Student: How does a small helical binder grip a site made largely of loops, where acidic side chains surround small hydrophobic patches? The target is an epoxide hydrolase from Colletotrichum higginsianum.

Target sequence: MSETDLSVLCGYDWHWDSKNENIITFGEDGSGKLICRAELNVWIAAEFDWKLLGIGANKQQSDEDKRWWRSGRNVDPRTETVLMLEMTLTKRRIPSLGEADMSRYTINEDILTDDAFKSKRMHITLETGTFGTQFDARQKEELPETPKFKYRLTFDVSPYPKRNQWKDPDGAPDAMKFWEWTQFCGCQIG

Starting minibinder, 66 residues: GEREKRKVLRLVYDVEIRLENLQAINASYSEKAKAKRKKKILREIEEIIQALLKIVRALKAAVKAL

Backbone model:
Amino acid sequence: MSETDLSVLCGYDWHWDSKNENIITFGEDGSGKLICRAELNVWIAAEFDWKLLGIGANKQQSDEDKRWWRSGRNVDPRTETVLMLEMTLTKRRIPSLGEADMSRYTINEDILTDDAFKSKRMHITLETGTFGTQFDARQKEELPETPKFKYRLTFDVSPYPKRNQWKDPDGAPDAMKFWEWTQFCGCQIG
Amino acid sequence: GEREKRKVLRLVYDVEIRLENLQAINASYSEKAKAKRKKKILREIEEIIQALLKIVRALKAAVKAL
Repeated sequence: MSETDLSVLCGYDWHWDSKNENIITFGEDGSGKLICRAELNVWIAAEFDWKLLGIGANKQQSDEDKRWWRSGRNVDPRTETVLMLEMTLTKRRIPSLGEADMSRYTINEDILTDDAFKSKRMHITLETGTFGTQFDARQKEELPETPKFKYRLTFDVSPYPKRNQWKDPDGAPDAMKFWEWTQFCGCQIG
Repeated sequence: GEREKRKVLRLVYDVEIRLENLQAINASYSEKAKAKRKKKILREIEEIIQALLKIVRALKAAVKAL
């Protein structure tokens, strides 16, 4: 359809799970929000800055870019758009867990190395269709009552920091492997 | 009804998955991390998780049999 790809990107919360715990959002003003939670804890509740570097075309494709689409998927130009973005995670905290003052929490720069706050480039494929979350798809058994979404973003590089960008990845980061989480869904339809 | 059964079953799966995630988190602590936390407390948490998982799995089996 003719809804602009940027209006879709900026128009929804993007969910890795169906529990509203792991979310990325893109603001039209070039800001964004990233939330990383697992089982009673918050590790990241931060703003990021982003800018669009290209739409639908890669001025230069890297071997990494080619690798993500070689996973057996065919790109359908009518239902998929590729966006190239630059993202920079910041230390600016956002409200989470129901409250405005997150200053007492051990999050963001308390648990991430300085490298986590350097800019990174990524390719994001925006798809229109009917999608379940990556959380649901990764379970050992097919789950009943999975929510469905109209849009899916697929990141070639997870928006969550790599393992070596965590000061102490023992525990939840190593168990959950947030840096492997790459597909986020928007606009729930069922 | 069938839809209500599926909704209840999903909740049982959700609880099981959360307990399994807690179990994996607890098991992922390195020996250095265990030295920073009391080893006994971590063991007691694991025992509680195991007991709850046993209950949830029995409930899941019972719901599936409906």

Tutor: It has to complement the charges while covering the nonpolar patches, and the starting design does most of this with its first helix. Structures and outcomes here are all computed, with each effect judged from a predicted interface and nothing measured at the bench. Each candidate is made from, and compared with, the best design so far, the incumbent. Residues are the binder's unless called the target's.

Student: What does Y13P+I25L do?

Tutor: It is predicted to bind far worse. On helix 1, Y13 hydrogen-bonds to target E141 and lies against target L143 and P144, while I25 covers a patch around target A172. The candidate has no reliable pose. Proline probably disrupts the helix, though either substitution could contribute.

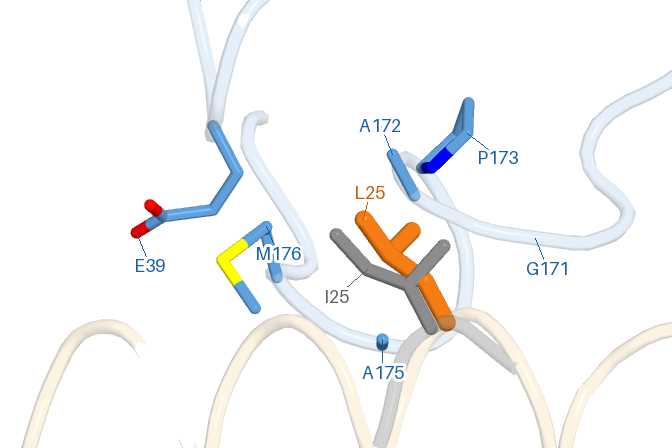
I25L overlaid on the earlier pose near target G171, A172, A175 and M176, with the old side chain gray, the new one orange and target residues blue. Only one of the repeated predictions is pictured each time, with dashes for its possible hydrogen bonds; a bond that most other predictions lack is treated as absent in the text.

Student: And K7R+I17N?

Tutor: The pair underperforms in silico. K7 touches target E145, and I17 nestles against target F135, Q139 and L143. The new contacts are uncertain, but putting polar asparagine on that largely hydrophobic patch looks costlier than exchanging two positive residues.

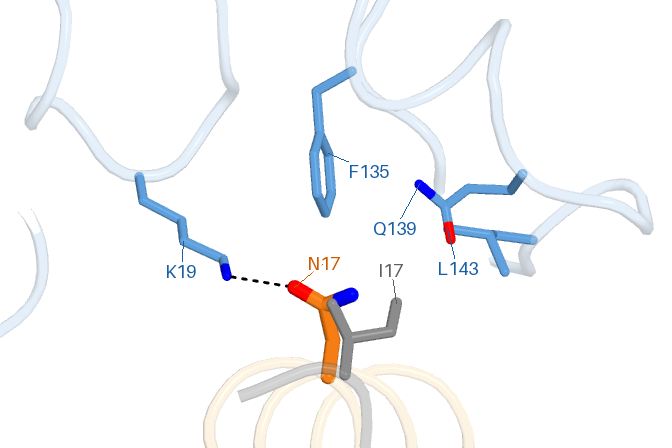
I17N beside target F135, Q139 and L143.

Student: What about I17V?

Tutor: That is expected to hurt badly, and the binder can no longer be placed with confidence. Valine is hydrophobic but one carbon smaller, which suggests that reaching target F135 and L143 takes isoleucine's size too.

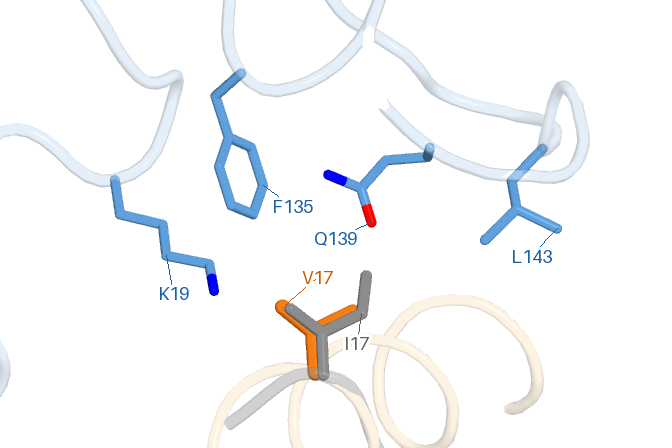
I17V beside target F135, Q139 and L143.

Student: How does R6N+N21Q fare?

Tutor: It is predicted to bind worse. R6 forms a salt bridge with target E145, and N21 hydrogen-bonds to target E39 and touches target M176. Without a dependable pose, the lost charge and the longer amide both remain suspects.

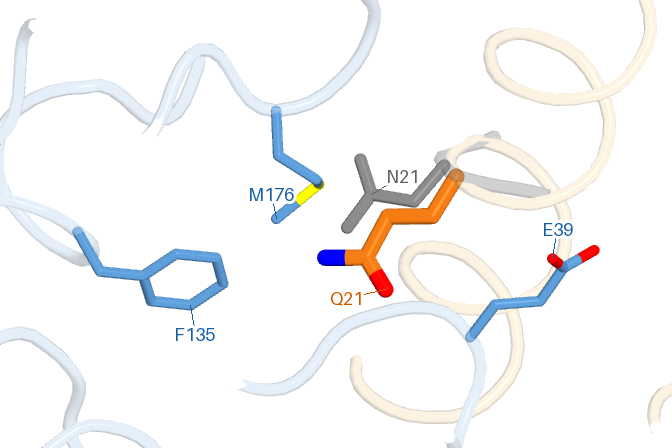
N21Q near target E39, F135 and M176.

Student: What happens with K32H?

Tutor: It outperforms the start in silico and becomes the incumbent. K32, far along helix 1, has no stable partner, whereas histidine rests against target D170 and hydrogen-bonds to it. S30 gives up its bonds to that aspartate, and S28 gains one to the backbone of target G171. The less flexible ring may anchor this loop better.

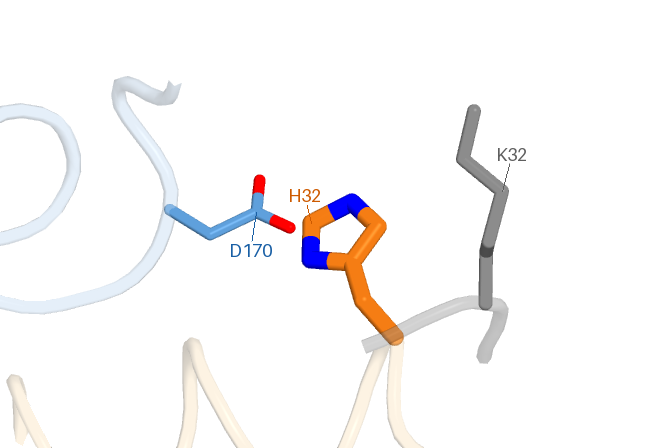
K32H beside target D170, with the old binder overlaid on the new pose.

Student: And E20Y?

Tutor: Predicted binding is much worse. E20, midway along helix 1, pairs with target K140, and no trustworthy pose emerges with tyrosine. Trading a salt bridge for a bulky neutral ring is the likely cost.

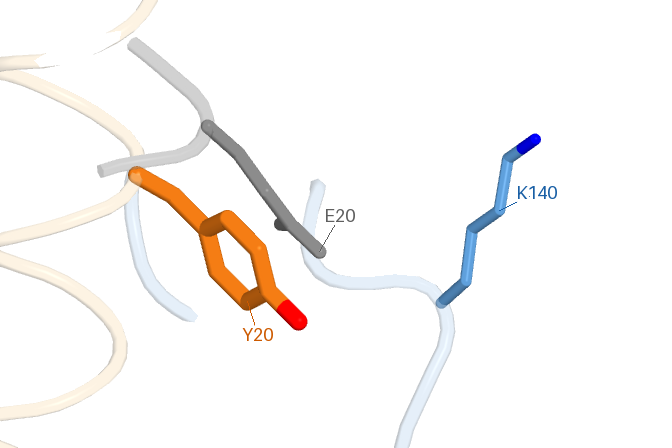
E20Y beside target K140.

Student: What comes of L22K+Y29L?

Tutor: These substitutions are expected to help, and both join H32 in the incumbent. K22 lies against target E39 as leucine did, now bringing a complementary charge. L29 keeps tyrosine's contact with target G171 but not, in this model, with target D170. The charge is a plausible reason, though neither change is tested alone.

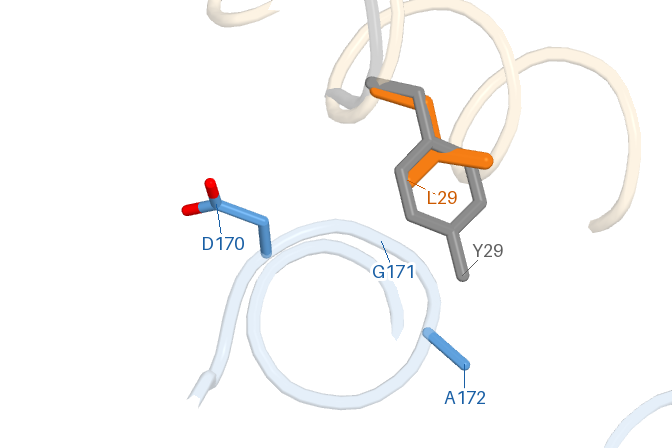
Y29L near target D170, G171 and A172.

Student: What about L29K?

Tutor: It underperforms in silico. Lysine still touches target G171, but H32 loses its hydrogen bond to target D170, and R18 its packing against target E39. Perhaps an uncharged side chain seats this end of the helix better.

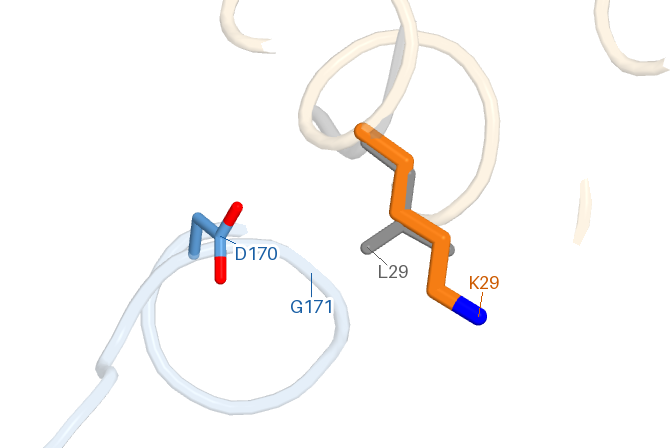
L29K near target D170 and G171.

Student: How does R18Q compare?

Tutor: It is predicted to bind far worse. From the middle of helix 1, R18 forms salt bridges with target E21 and E39, while glutamine only grazes the latter. H32's hydrogen bond goes too. A neutral amide apparently cannot serve this acidic pair.

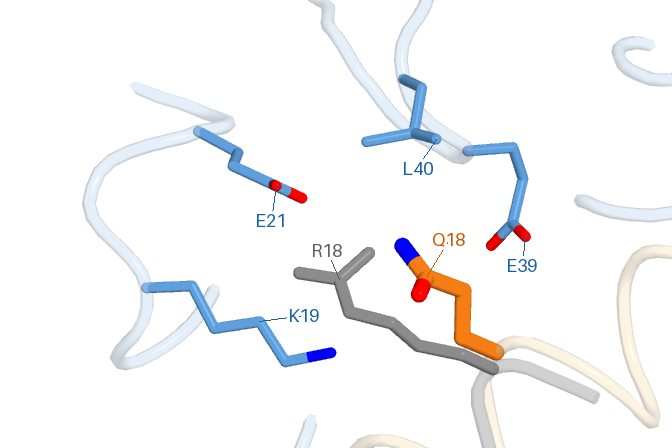
R18Q near target K19, E21 and E39.

Student: And A24L+K60F?

Tutor: This candidate underperforms by a wide margin in silico, with no credible pose. A24 just brushes target A175, and K60, on helix 2, pairs with target E141. Leucine may crowd the interface, and phenylalanine cannot make the salt bridge, but the effects can't be separated.

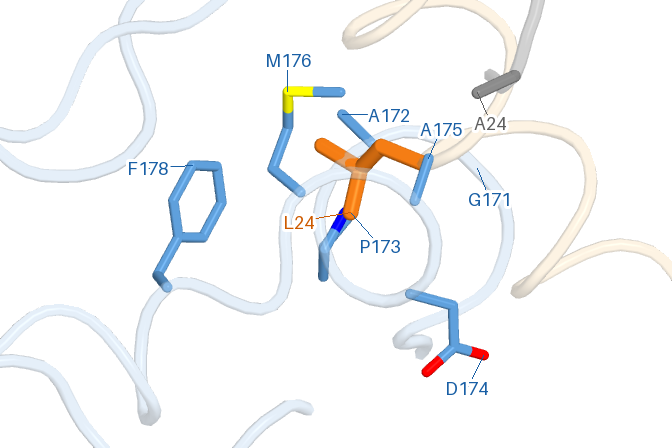
A24L overlaid on the earlier pose near target D174, A175 and M176.

Student: What does D14E+R57K do?

Tutor: It is expected to hurt greatly. D14 forms a salt bridge with target K19, yet E14 finds no lasting contact, and H32 yields target D170 to S30. Position 57, on helix 2, has no steady partner either way, so side-chain length at 14 is the likelier cause.

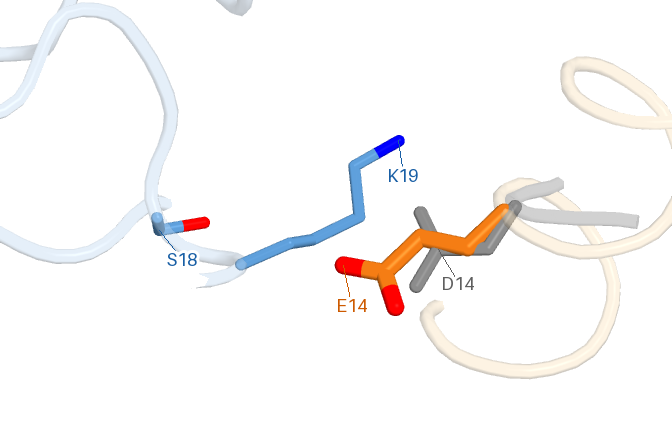
D14E near target S18 and K19.

Student: How about Y13N+S28E?

Tutor: It is predicted to bind much worse, and its placement is unresolved. Asparagine lacks the ring that Y13 lays over target L143 and P144. Glutamate replaces a small serine bonded to target G171 and would bring negative charge near target D170. Either could be responsible.

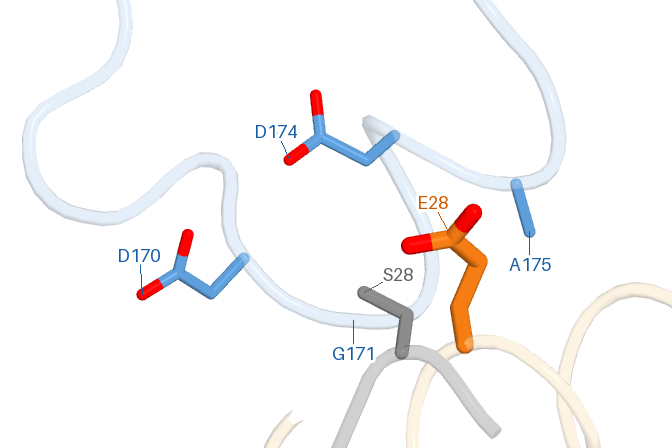
S28E near target D170, G171 and D174.

Student: And R10Q?

Tutor: That substitution underperforms severely in silico. R10 pairs with target D136, lies along target L143 to E145, and hydrogen-bonds to the backbone of target P144 and E145. Glutamine gives no convincing pose, presumably lacking the reach and charge for those jobs.

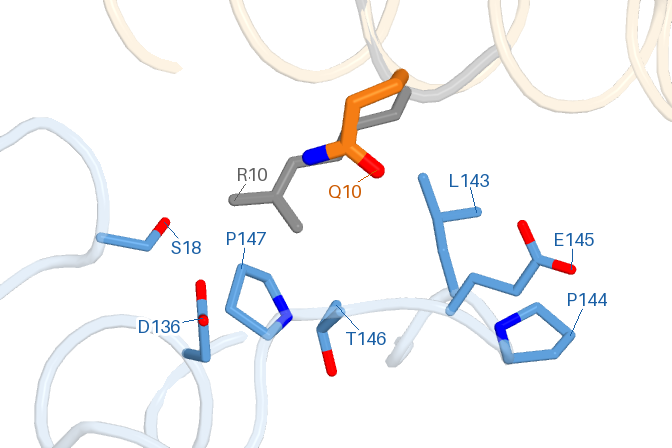
R10Q near target D136, L143, P144 and E145.

Student: What happens with L11E+E46D?

Tutor: It is predicted to bind better, so both substitutions enter the incumbent. Neither position 11 on helix 1 nor 46 on helix 2 consistently touches the target, before or after, and K64 loses a salt bridge to target E141. The contacts don't explain this gain.

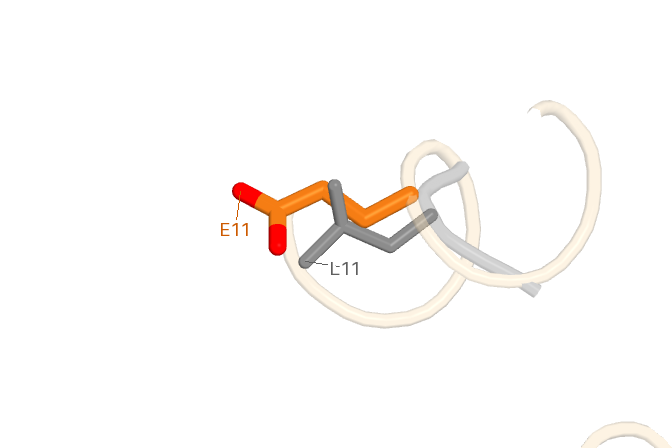
L11E, with no target residue close enough to draw.

Student: What about R10W+D14E?

Tutor: Together they are expected to hurt a great deal. Tryptophan spreads along target L143 to P147, but lacks arginine's salt bridge to target D136 and its bond to the backbone of target P144. E14 touches target K19 without aspartate's salt bridge. Broader packing seems not to repay the lost charge pairs.

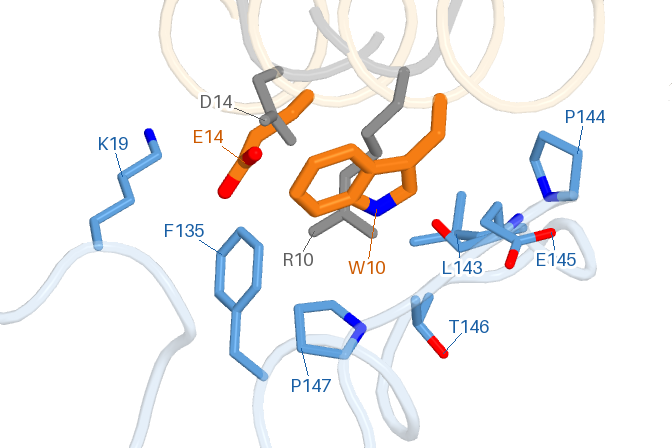
R10W+D14E near target K19, F135 and L143 to P147.

Student: How does R18M+I25L fare?

Tutor: It underperforms heavily in silico. Methionine touches target E39 but forfeits arginine's salt bridges, and leucine keeps target G171 and A172 while losing target A175. D14's salt bridge also disappears. Given R18Q, the missing charge is probably part of the reason, and leucine's different branching may add to it.

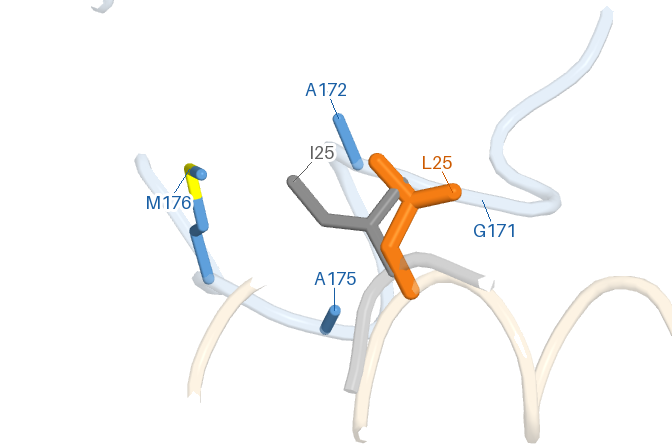
I25L near target G171, A172, A175 and M176.

Student: And R6K+Y13E?

Tutor: It is predicted to bind far worse, with no settled pose. Lysine retains the charge that R6 offers target E145. Glutamate, however, removes Y13's ring and would put an acid beside target E141, making it the stronger suspect.

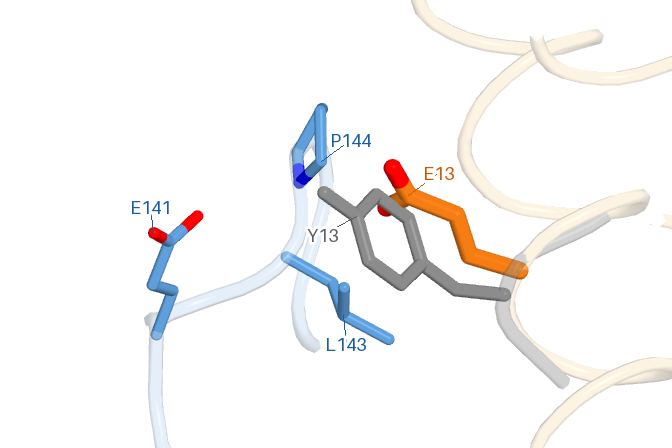
Y13E near target E141, L143 and P144.

Student: Where does that leave the design?

Tutor: The overall best carries L11E+L22K+Y29L+K32H+E46D. It is predicted to bind far better than the start, with a confidently modelled interface in which K22 forms a salt bridge with target E39.

Final sequence: GEREKRKVLREVYDVEIRLENKQAINASLSEHAKAKRKKKILREIDEIIQALLKIVRALKAAVKAL

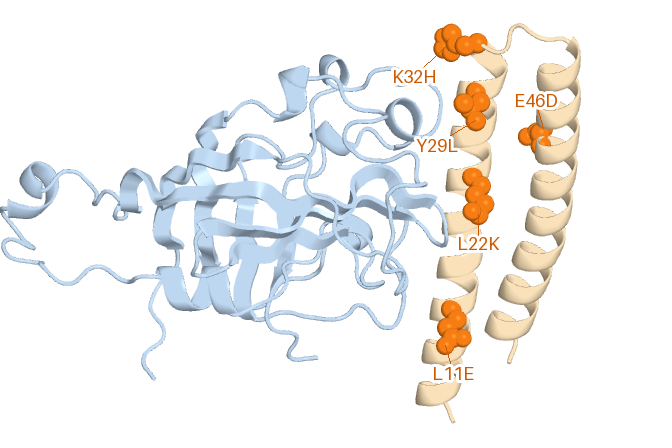
The final complex, with the target pale blue, the binder pale orange and side chains that differ from the start as orange spheres.

Student: So what does this target want from a binder?

Tutor: The predictions favor one helix that matches the site's charges and fits its hydrophobic patches closely. Single substitutions give the clearest case for arginine at 10, facing target D136 and the nearby loop backbone, and arginine at 18, facing target E21 and E39. They also support isoleucine at 17 against target F135 and L143, glutamate at 20 for target K140, leucine over lysine at 29, and histidine at 32 for target D170.

Paired substitutions point, less firmly, to tyrosine at 13 over target L143 and P144, aspartate at 14 for target K19, lysine at 22 for target E39, and I25 and a small S28 near target G171. The predictions argue against neutralizing the salt bridges of helix 1, and probably against proline within it or acids facing the target's acids. Even conservative changes need care, since removing one carbon at 17 sharply weakens predicted binding.